# Reading a nanobody interface with an LpdD-like protein

The starting design is a 122-residue nanobody that sits against a largely helical surface of its target, an LpdD-like chaperone-like domain-containing protein from Bacillota. All structures and binding outcomes here come from computation, and none has been measured.

Target sequence: MSSEFCFACTVLGAPLTARLQPLDGGMRAEIYGGTRPHIGAVSIAGPDGKVSTTQFPAHRDGVVSARWAGALAAAGYRPAVVLAGIHYDHLDRAGIDQVVQATEHLLHQALEALAATS

Starting nanobody: QVQLQESGGGLVQAGGSLRLSCAASGSTSNILVMGWYRQAPGKEREFVATILRGGIANYADSVKGRFTISRDNAKNTVYLQMNSLKPEDTAVYYCAVLRRESPSSLDFGEYWGQGTQVTVSS

Numbering runs sequentially along each chain, without an antibody scheme, and residues belong to the binder unless identified as the target's.

In the binding loops, Val33 of CDR1 rests on target Ala75. In CDR2, Leu52 lies against target Leu114 and Ala115, Arg53 forms a salt bridge with target Glu112, and Ile56 meets target Thr117. CDR3 reaches along the target helix that bears Glu104, His108 and Leu111. The framework joins in, with Tyr37 and Phe47 contacting target Arg78.

Each mutant is made from, and compared with, the best design so far, called the template.

## 1. What does changing leucine 52 to phenylalanine do?

The mutant is a better predicted binder and becomes the template. Phe52 keeps leucine's contacts with target Leu114 and Ala115 and also reaches target Ala75 and Tyr77. The larger aromatic ring probably fills this nonpolar patch more completely.

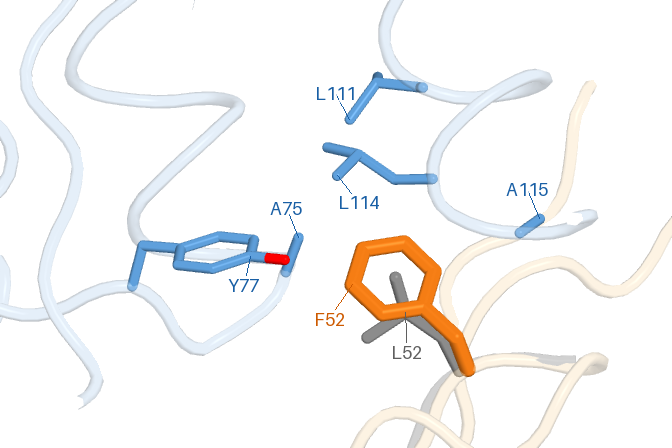
Leucine 52 to phenylalanine, with the old side chain gray, the new one orange, and target Ala75, Tyr77, Leu111, Leu114 and Ala115 blue. Here and below, any dashes link polar atoms that lie close in one sampled model; the text counts only contacts that most of the models share.

## 2. How does glutamate 110 to leucine fare?

It ranks about the same, so the template stays. Either side chain only grazes target Ala74, which may be why removing the charge matters little. Elsewhere, Leu32 gains contact with target Glu112, while Lys64 loses its salt bridge to target Asp24.

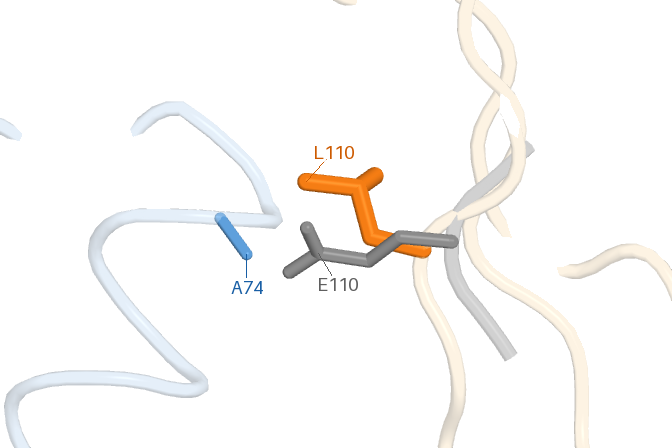
Glutamate 110 to leucine, beside target Ala74.

## 3. What about phenylalanine 52 to leucine, isoleucine 56 to threonine and glutamate 110 to leucine?

This mutant ranks far worse and is dropped. Leu52 cannot match the ring's reach to target Ala75, and Thr56 replaces packing against target Thr117 with a hydrogen bond to its backbone. Asn58 also loses contact with target Tyr77. Since Leu110 alone is predicted to be harmless, reduced packing in CDR2 is a plausible cause, though the changes are not separated here.

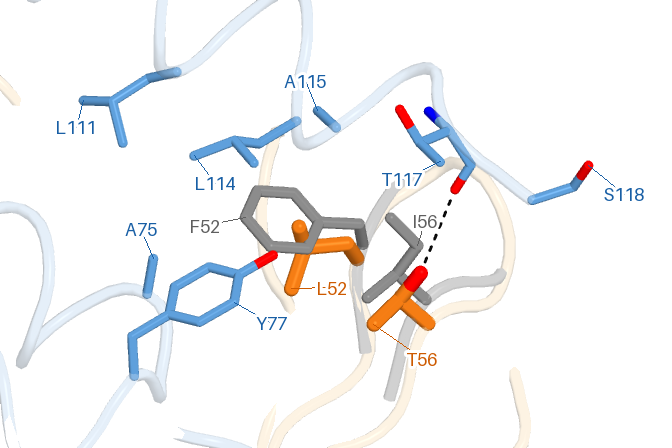
Phenylalanine 52 to leucine and isoleucine 56 to threonine, near target Ala75, Tyr77, Leu114 and Thr117.

## 4. What follows from valine 33 to proline with phenylalanine 52 to leucine?

The pair is predicted to impair binding greatly, and the template stands. Both original residues touch target Ala75, but the mutant cannot be placed reliably, so its contacts are unknown. Proline may distort the backbone just where the smaller leucine offers less packing.

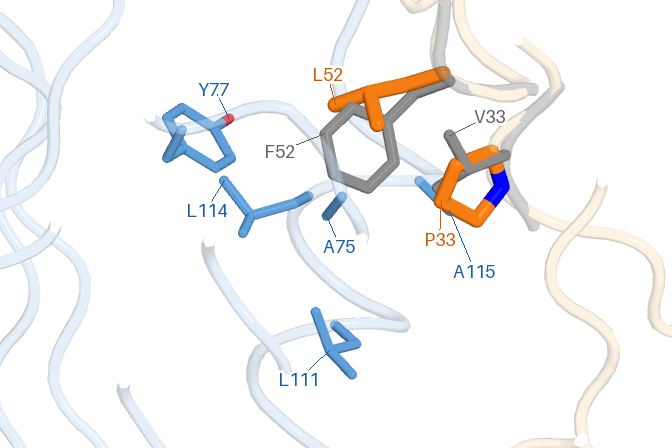
Valine 33 to proline and phenylalanine 52 to leucine, laid onto the template's pose near target Ala75, Tyr77 and Leu114.

## 5. How do phenylalanine 52 to tyrosine, isoleucine 56 to leucine and leucine 106 to isoleucine combine?

They make a far poorer predicted binder and are discarded. In the template, Leu106 lies against target Glu104 and His108, while Phe52 and Ile56 supply CDR2 packing. No trustworthy arrangement emerges for the mutant. An added hydroxyl or shifted branching could spoil a close fit, but no single change can be blamed.

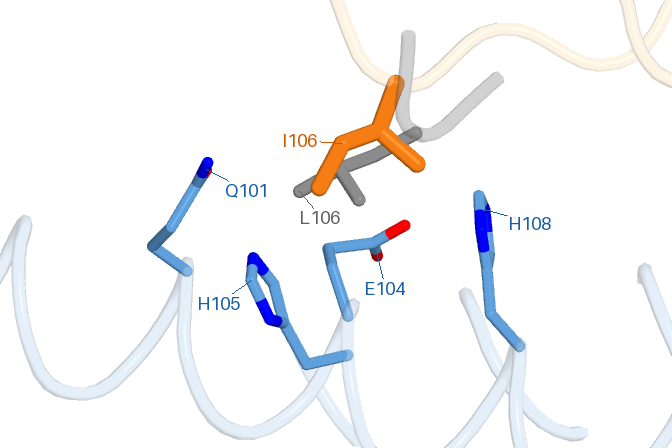
Leucine 106 to isoleucine, laid onto the template's pose near target Gln101, Glu104, His105 and His108.

## 6. What comes of leucine 32 to phenylalanine, glycine 54 to serine and leucine 98 to valine?

The mutant ranks far worse and is set aside. The template's two leucines only brush the target, whereas Gly54 makes a backbone hydrogen bond to the backbone of target Ala115. A side chain at 54 might disturb that geometry, but the mutant's placement is too uncertain to tell.

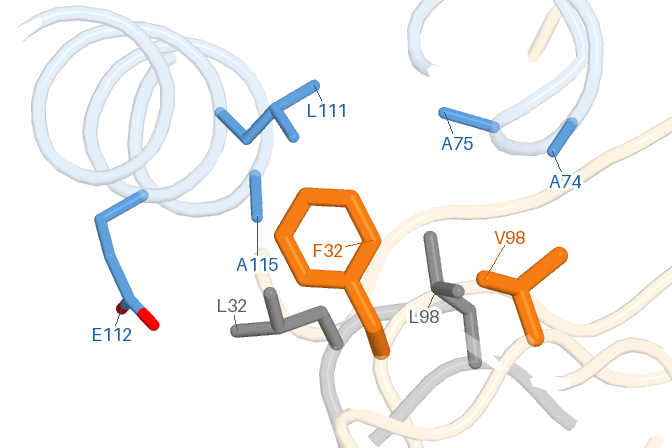
Leucine 32 to phenylalanine and leucine 98 to valine, with target Ala74, Ala75, Leu111, Glu112 and Ala115.

## 7. What about serine 102 to glycine, aspartate 107 to serine and glutamate 110 to leucine?

Together they are predicted to improve binding, and all three enter the template. Before and after, position 102 has no lasting contact, 107 skims target Arg67, and 110 skims target Ala74. Leu32 gains contact with target Glu112, but Arg100 loses its salt bridge to that residue and Leu106 loses a hydrogen bond to target His108. These contacts do not explain the gain; altered loop flexibility or reduced negative charge might.

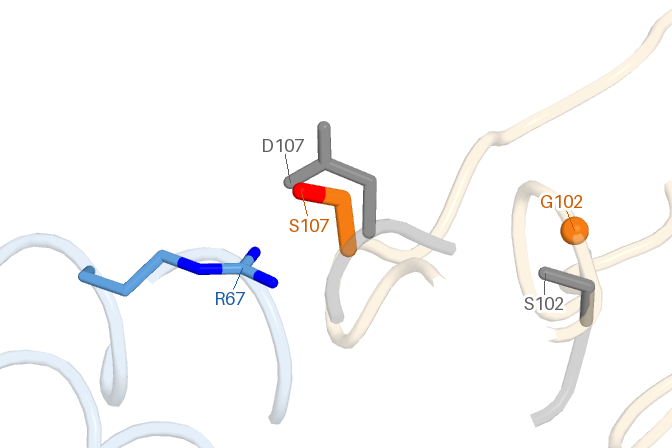
Aspartate 107 to serine and serine 102 to glycine, with target Arg67.

## 8. What does isoleucine 56 to arginine do?

It is predicted to be very harmful, so the template is unchanged. Ile56 rests against target Leu114 and Thr117, and with arginine there the model finds no dependable binding arrangement. A long, charged side chain seems hard to accommodate in this particular template.

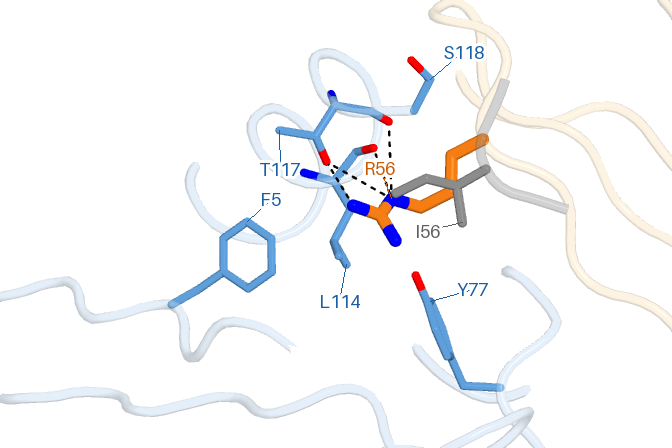
Isoleucine 56 to arginine, near target Phe5, Tyr77, Leu114, Thr117 and Ser118.

## 9. How do serine 29 to phenylalanine, phenylalanine 52 to leucine and serine 107 to aspartate fare?

The mutant is predicted to bind far more weakly and is not kept. Its position on the target is unresolved. Ser29 and Ser107 make little or no contact in the template, so losing the well-packed Phe52 ring is a natural suspect, although the other changes may contribute.

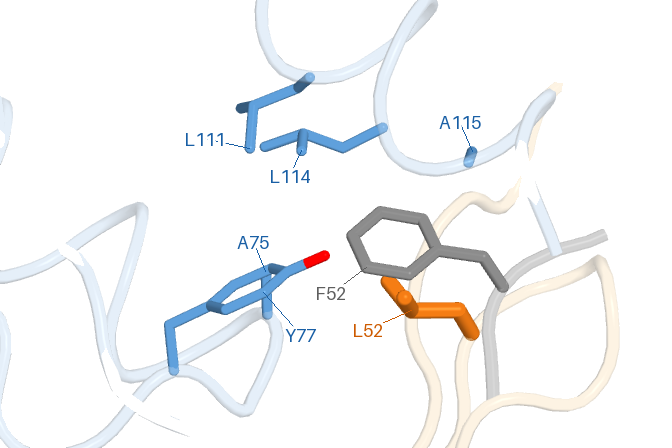
Phenylalanine 52 to leucine, among target Ala75, Tyr77, Leu111, Leu114 and Ala115.

## 10. What happens with isoleucine 56 to arginine plus arginine 100 to tyrosine?

This is a far better predicted binder, and it becomes the template. Arg56 retains isoleucine's packing against target Leu114 and Thr117 and adds hydrogen bonds to both backbones and to the threonine side chain. Arginine suits such a role, with a nonpolar stem and a tip that donates hydrogen bonds. Tyr100 lies against target His108, as Arg100 does in the previous template. Elsewhere, Tyr37 and Asn58 gain hydrogen bonds to the backbone of target Ala74 and Ala75 respectively, and Ser105 meets target Val100.

Only Tyr100 distinguishes this design from mutant 8, so it makes the difference when Arg56 is present. Perhaps it lets the nanobody settle where Arg56 can be used. Its effect without Arg56 is untested.

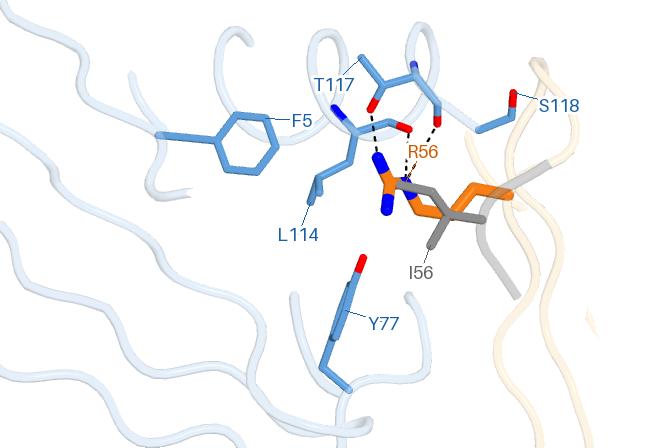
Isoleucine 56 to arginine, with target Phe5, Tyr77, Leu114, Thr117 and Ser118.

## 11. What about proline 103 to glutamate with serine 104 to aspartate?

The mutant ranks far worse and is dropped. Position 103 has no stable contact either way, and Asp104 loses serine's light touch on target Gln101 and Glu104. Nearby, Ser105 leaves target Val100, and Ser107 loses its backbone hydrogen bond to target Glu104. That glutamate may repel the new acids, or removing proline may loosen the loop.

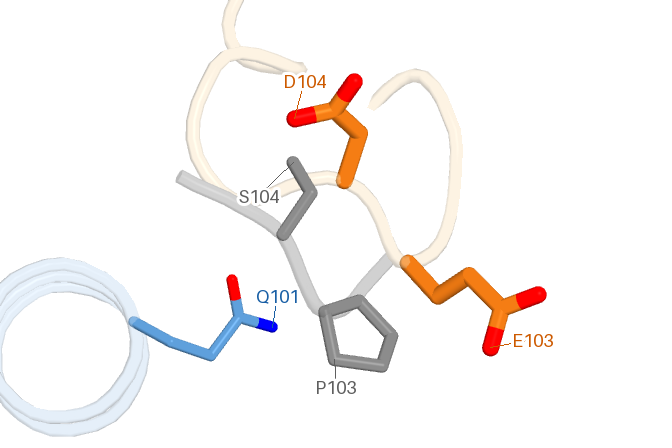
Proline 103 to glutamate and serine 104 to aspartate, near target Gln101.

## 12. How do valine 33 to threonine and leucine 106 to glutamate fare?

They are predicted to impair binding severely, and neither is kept. Thr33 still contacts target Ala75 but brings a hydroxyl to a nonpolar spot. Glu106 still brushes target Arg67 but loses leucine's slight contact with target Glu104, possibly through repulsion. Despite some new packing by Leu98 and Phe108, Tyr37 and Arg56 each lose a hydrogen bond to the target backbone.

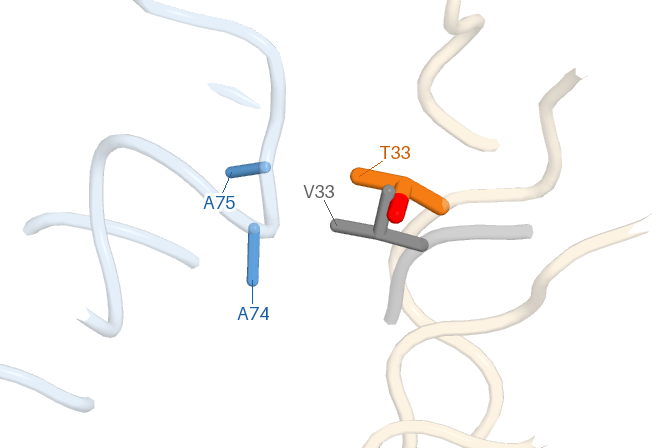
Valine 33 to threonine, beside target Ala74 and Ala75.

## 13. What does glutamate 101 to aspartate do?

It gives a far poorer predicted binder, leaving the template in place. Neither side chain holds a contact with the target, and the charge is unchanged. Yet Ser105 and Ser107 lose packing against target Val100 and Glu104, and Arg56 loses its bond to the backbone of target Thr117. The effect looks indirect, perhaps through the shape of CDR3.

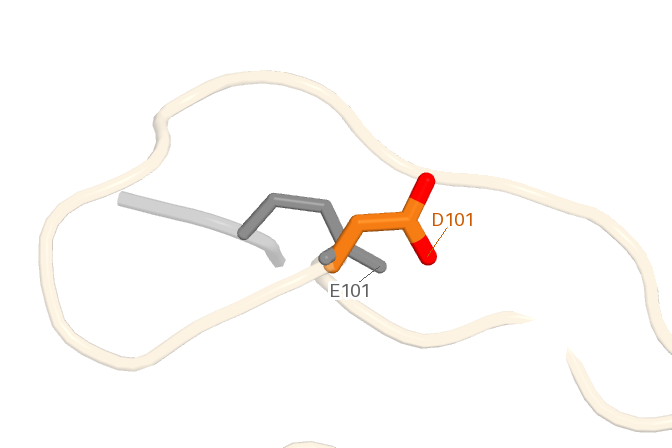
Glutamate 101 to aspartate, with no target residue near enough to draw.

## 14. What comes of valine 33 to threonine, serine 104 to aspartate and serine 105 to glutamate?

The mutant ranks worse and is not carried forward. Thr33 stays on target Ala75, Asp104 grazes only target Gln101, and Glu105 trades serine's packing against target Val100 for a faint touch on target His108. Tyr37 again loses its bond to target Ala74. Added acids may suit this helix poorly, but Thr33 could share the blame.

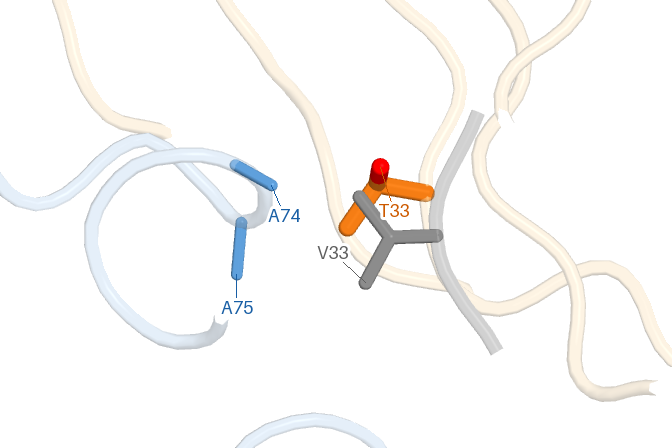
Valine 33 to threonine, with target Ala74 and Ala75.

## 15. How do valine 33 to threonine, arginine 99 to leucine and serine 105 to glutamate combine?

This mutant is predicted to bind far more weakly, so the template stays. As before, Thr33 keeps target Ala75, Glu105 gives up target Val100, and Tyr37 loses its bond to target Ala74. Position 99 has no steady partner on the target with either residue. The two CDR3 changes make the loop more negative, which may contribute.

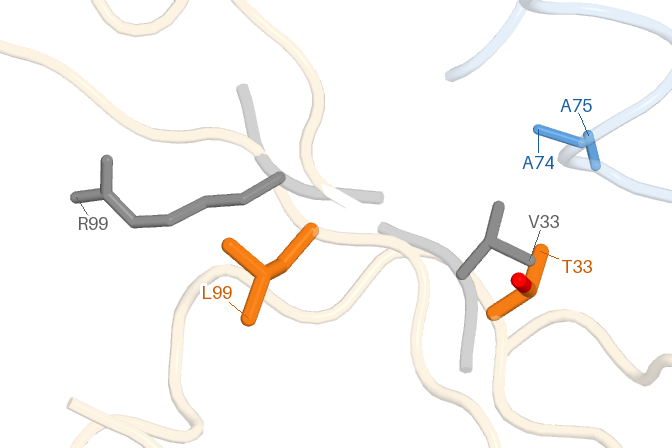
Valine 33 to threonine and arginine 99 to leucine, with target Ala74 and Ala75.

## 16. What does arginine 99 to leucine do alone?

It ranks worse and is not adopted. Neither residue engages the target directly, but Phe52 and Asn58 lose contacts with target Ala75, and Arg56 loses packing against target Thr117. Arg99 may therefore help set how the whole nanobody sits.

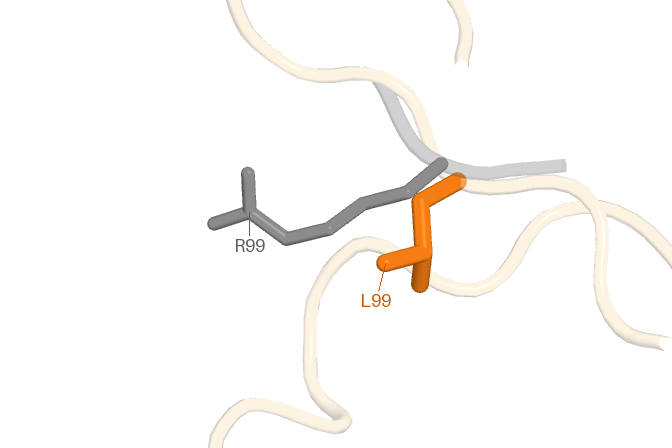
Arginine 99 to leucine, with no target residue near enough to draw.

## The resulting design and what the target favors

Mutant 10 is the best design overall. It ranks far better than the start, and its interface is predicted with confidence. It carries leucine 52 to phenylalanine, isoleucine 56 to arginine, arginine 100 to tyrosine, serine 102 to glycine, aspartate 107 to serine and glutamate 110 to leucine.

Final sequence: QVQLQESGGGLVQAGGSLRLSCAASGSTSNILVMGWYRQAPGKEREFVATIFRGGRANYADSVKGRFTISRDNAKNTVYLQMNSLKPEDTAVYYCAVLRYEGPSSLSFGLYWGQGTQVTVSS

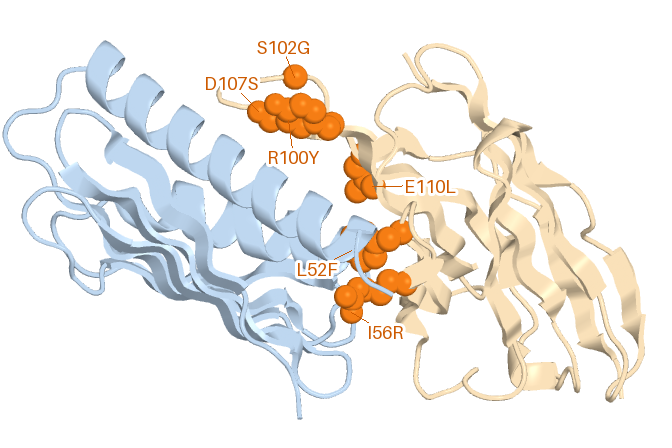
The final complex, with the target pale blue, the binder pale orange, and side chains that differ from the start as orange spheres.

The predictions favor a nonpolar center, with phenylalanine at 52 spanning target Ala75, Tyr77, Leu111, Leu114 and Ala115. Val33 covers target Ala75, and Phe108 lies along target Leu107, His108 and Leu111. At 56, they favor arginine bonding to the target backbone when tyrosine at 100 lies against target His108, but not when 100 remains arginine.

Around this center, the modelled interface uses hydrogen bonds from Tyr37, Thr50, Gly54 and Asn58, and salt bridges from Glu44 to target Lys50 and from Arg53 to target Glu112. None of these is tested alone.

The predictions disfavor every mutant that replaces Phe52 or Val33 or adds acids at 103 to 106, although those changes all come in combinations. They also favor keeping Arg99 and Glu101, which seem to matter even without a steady hold on the target.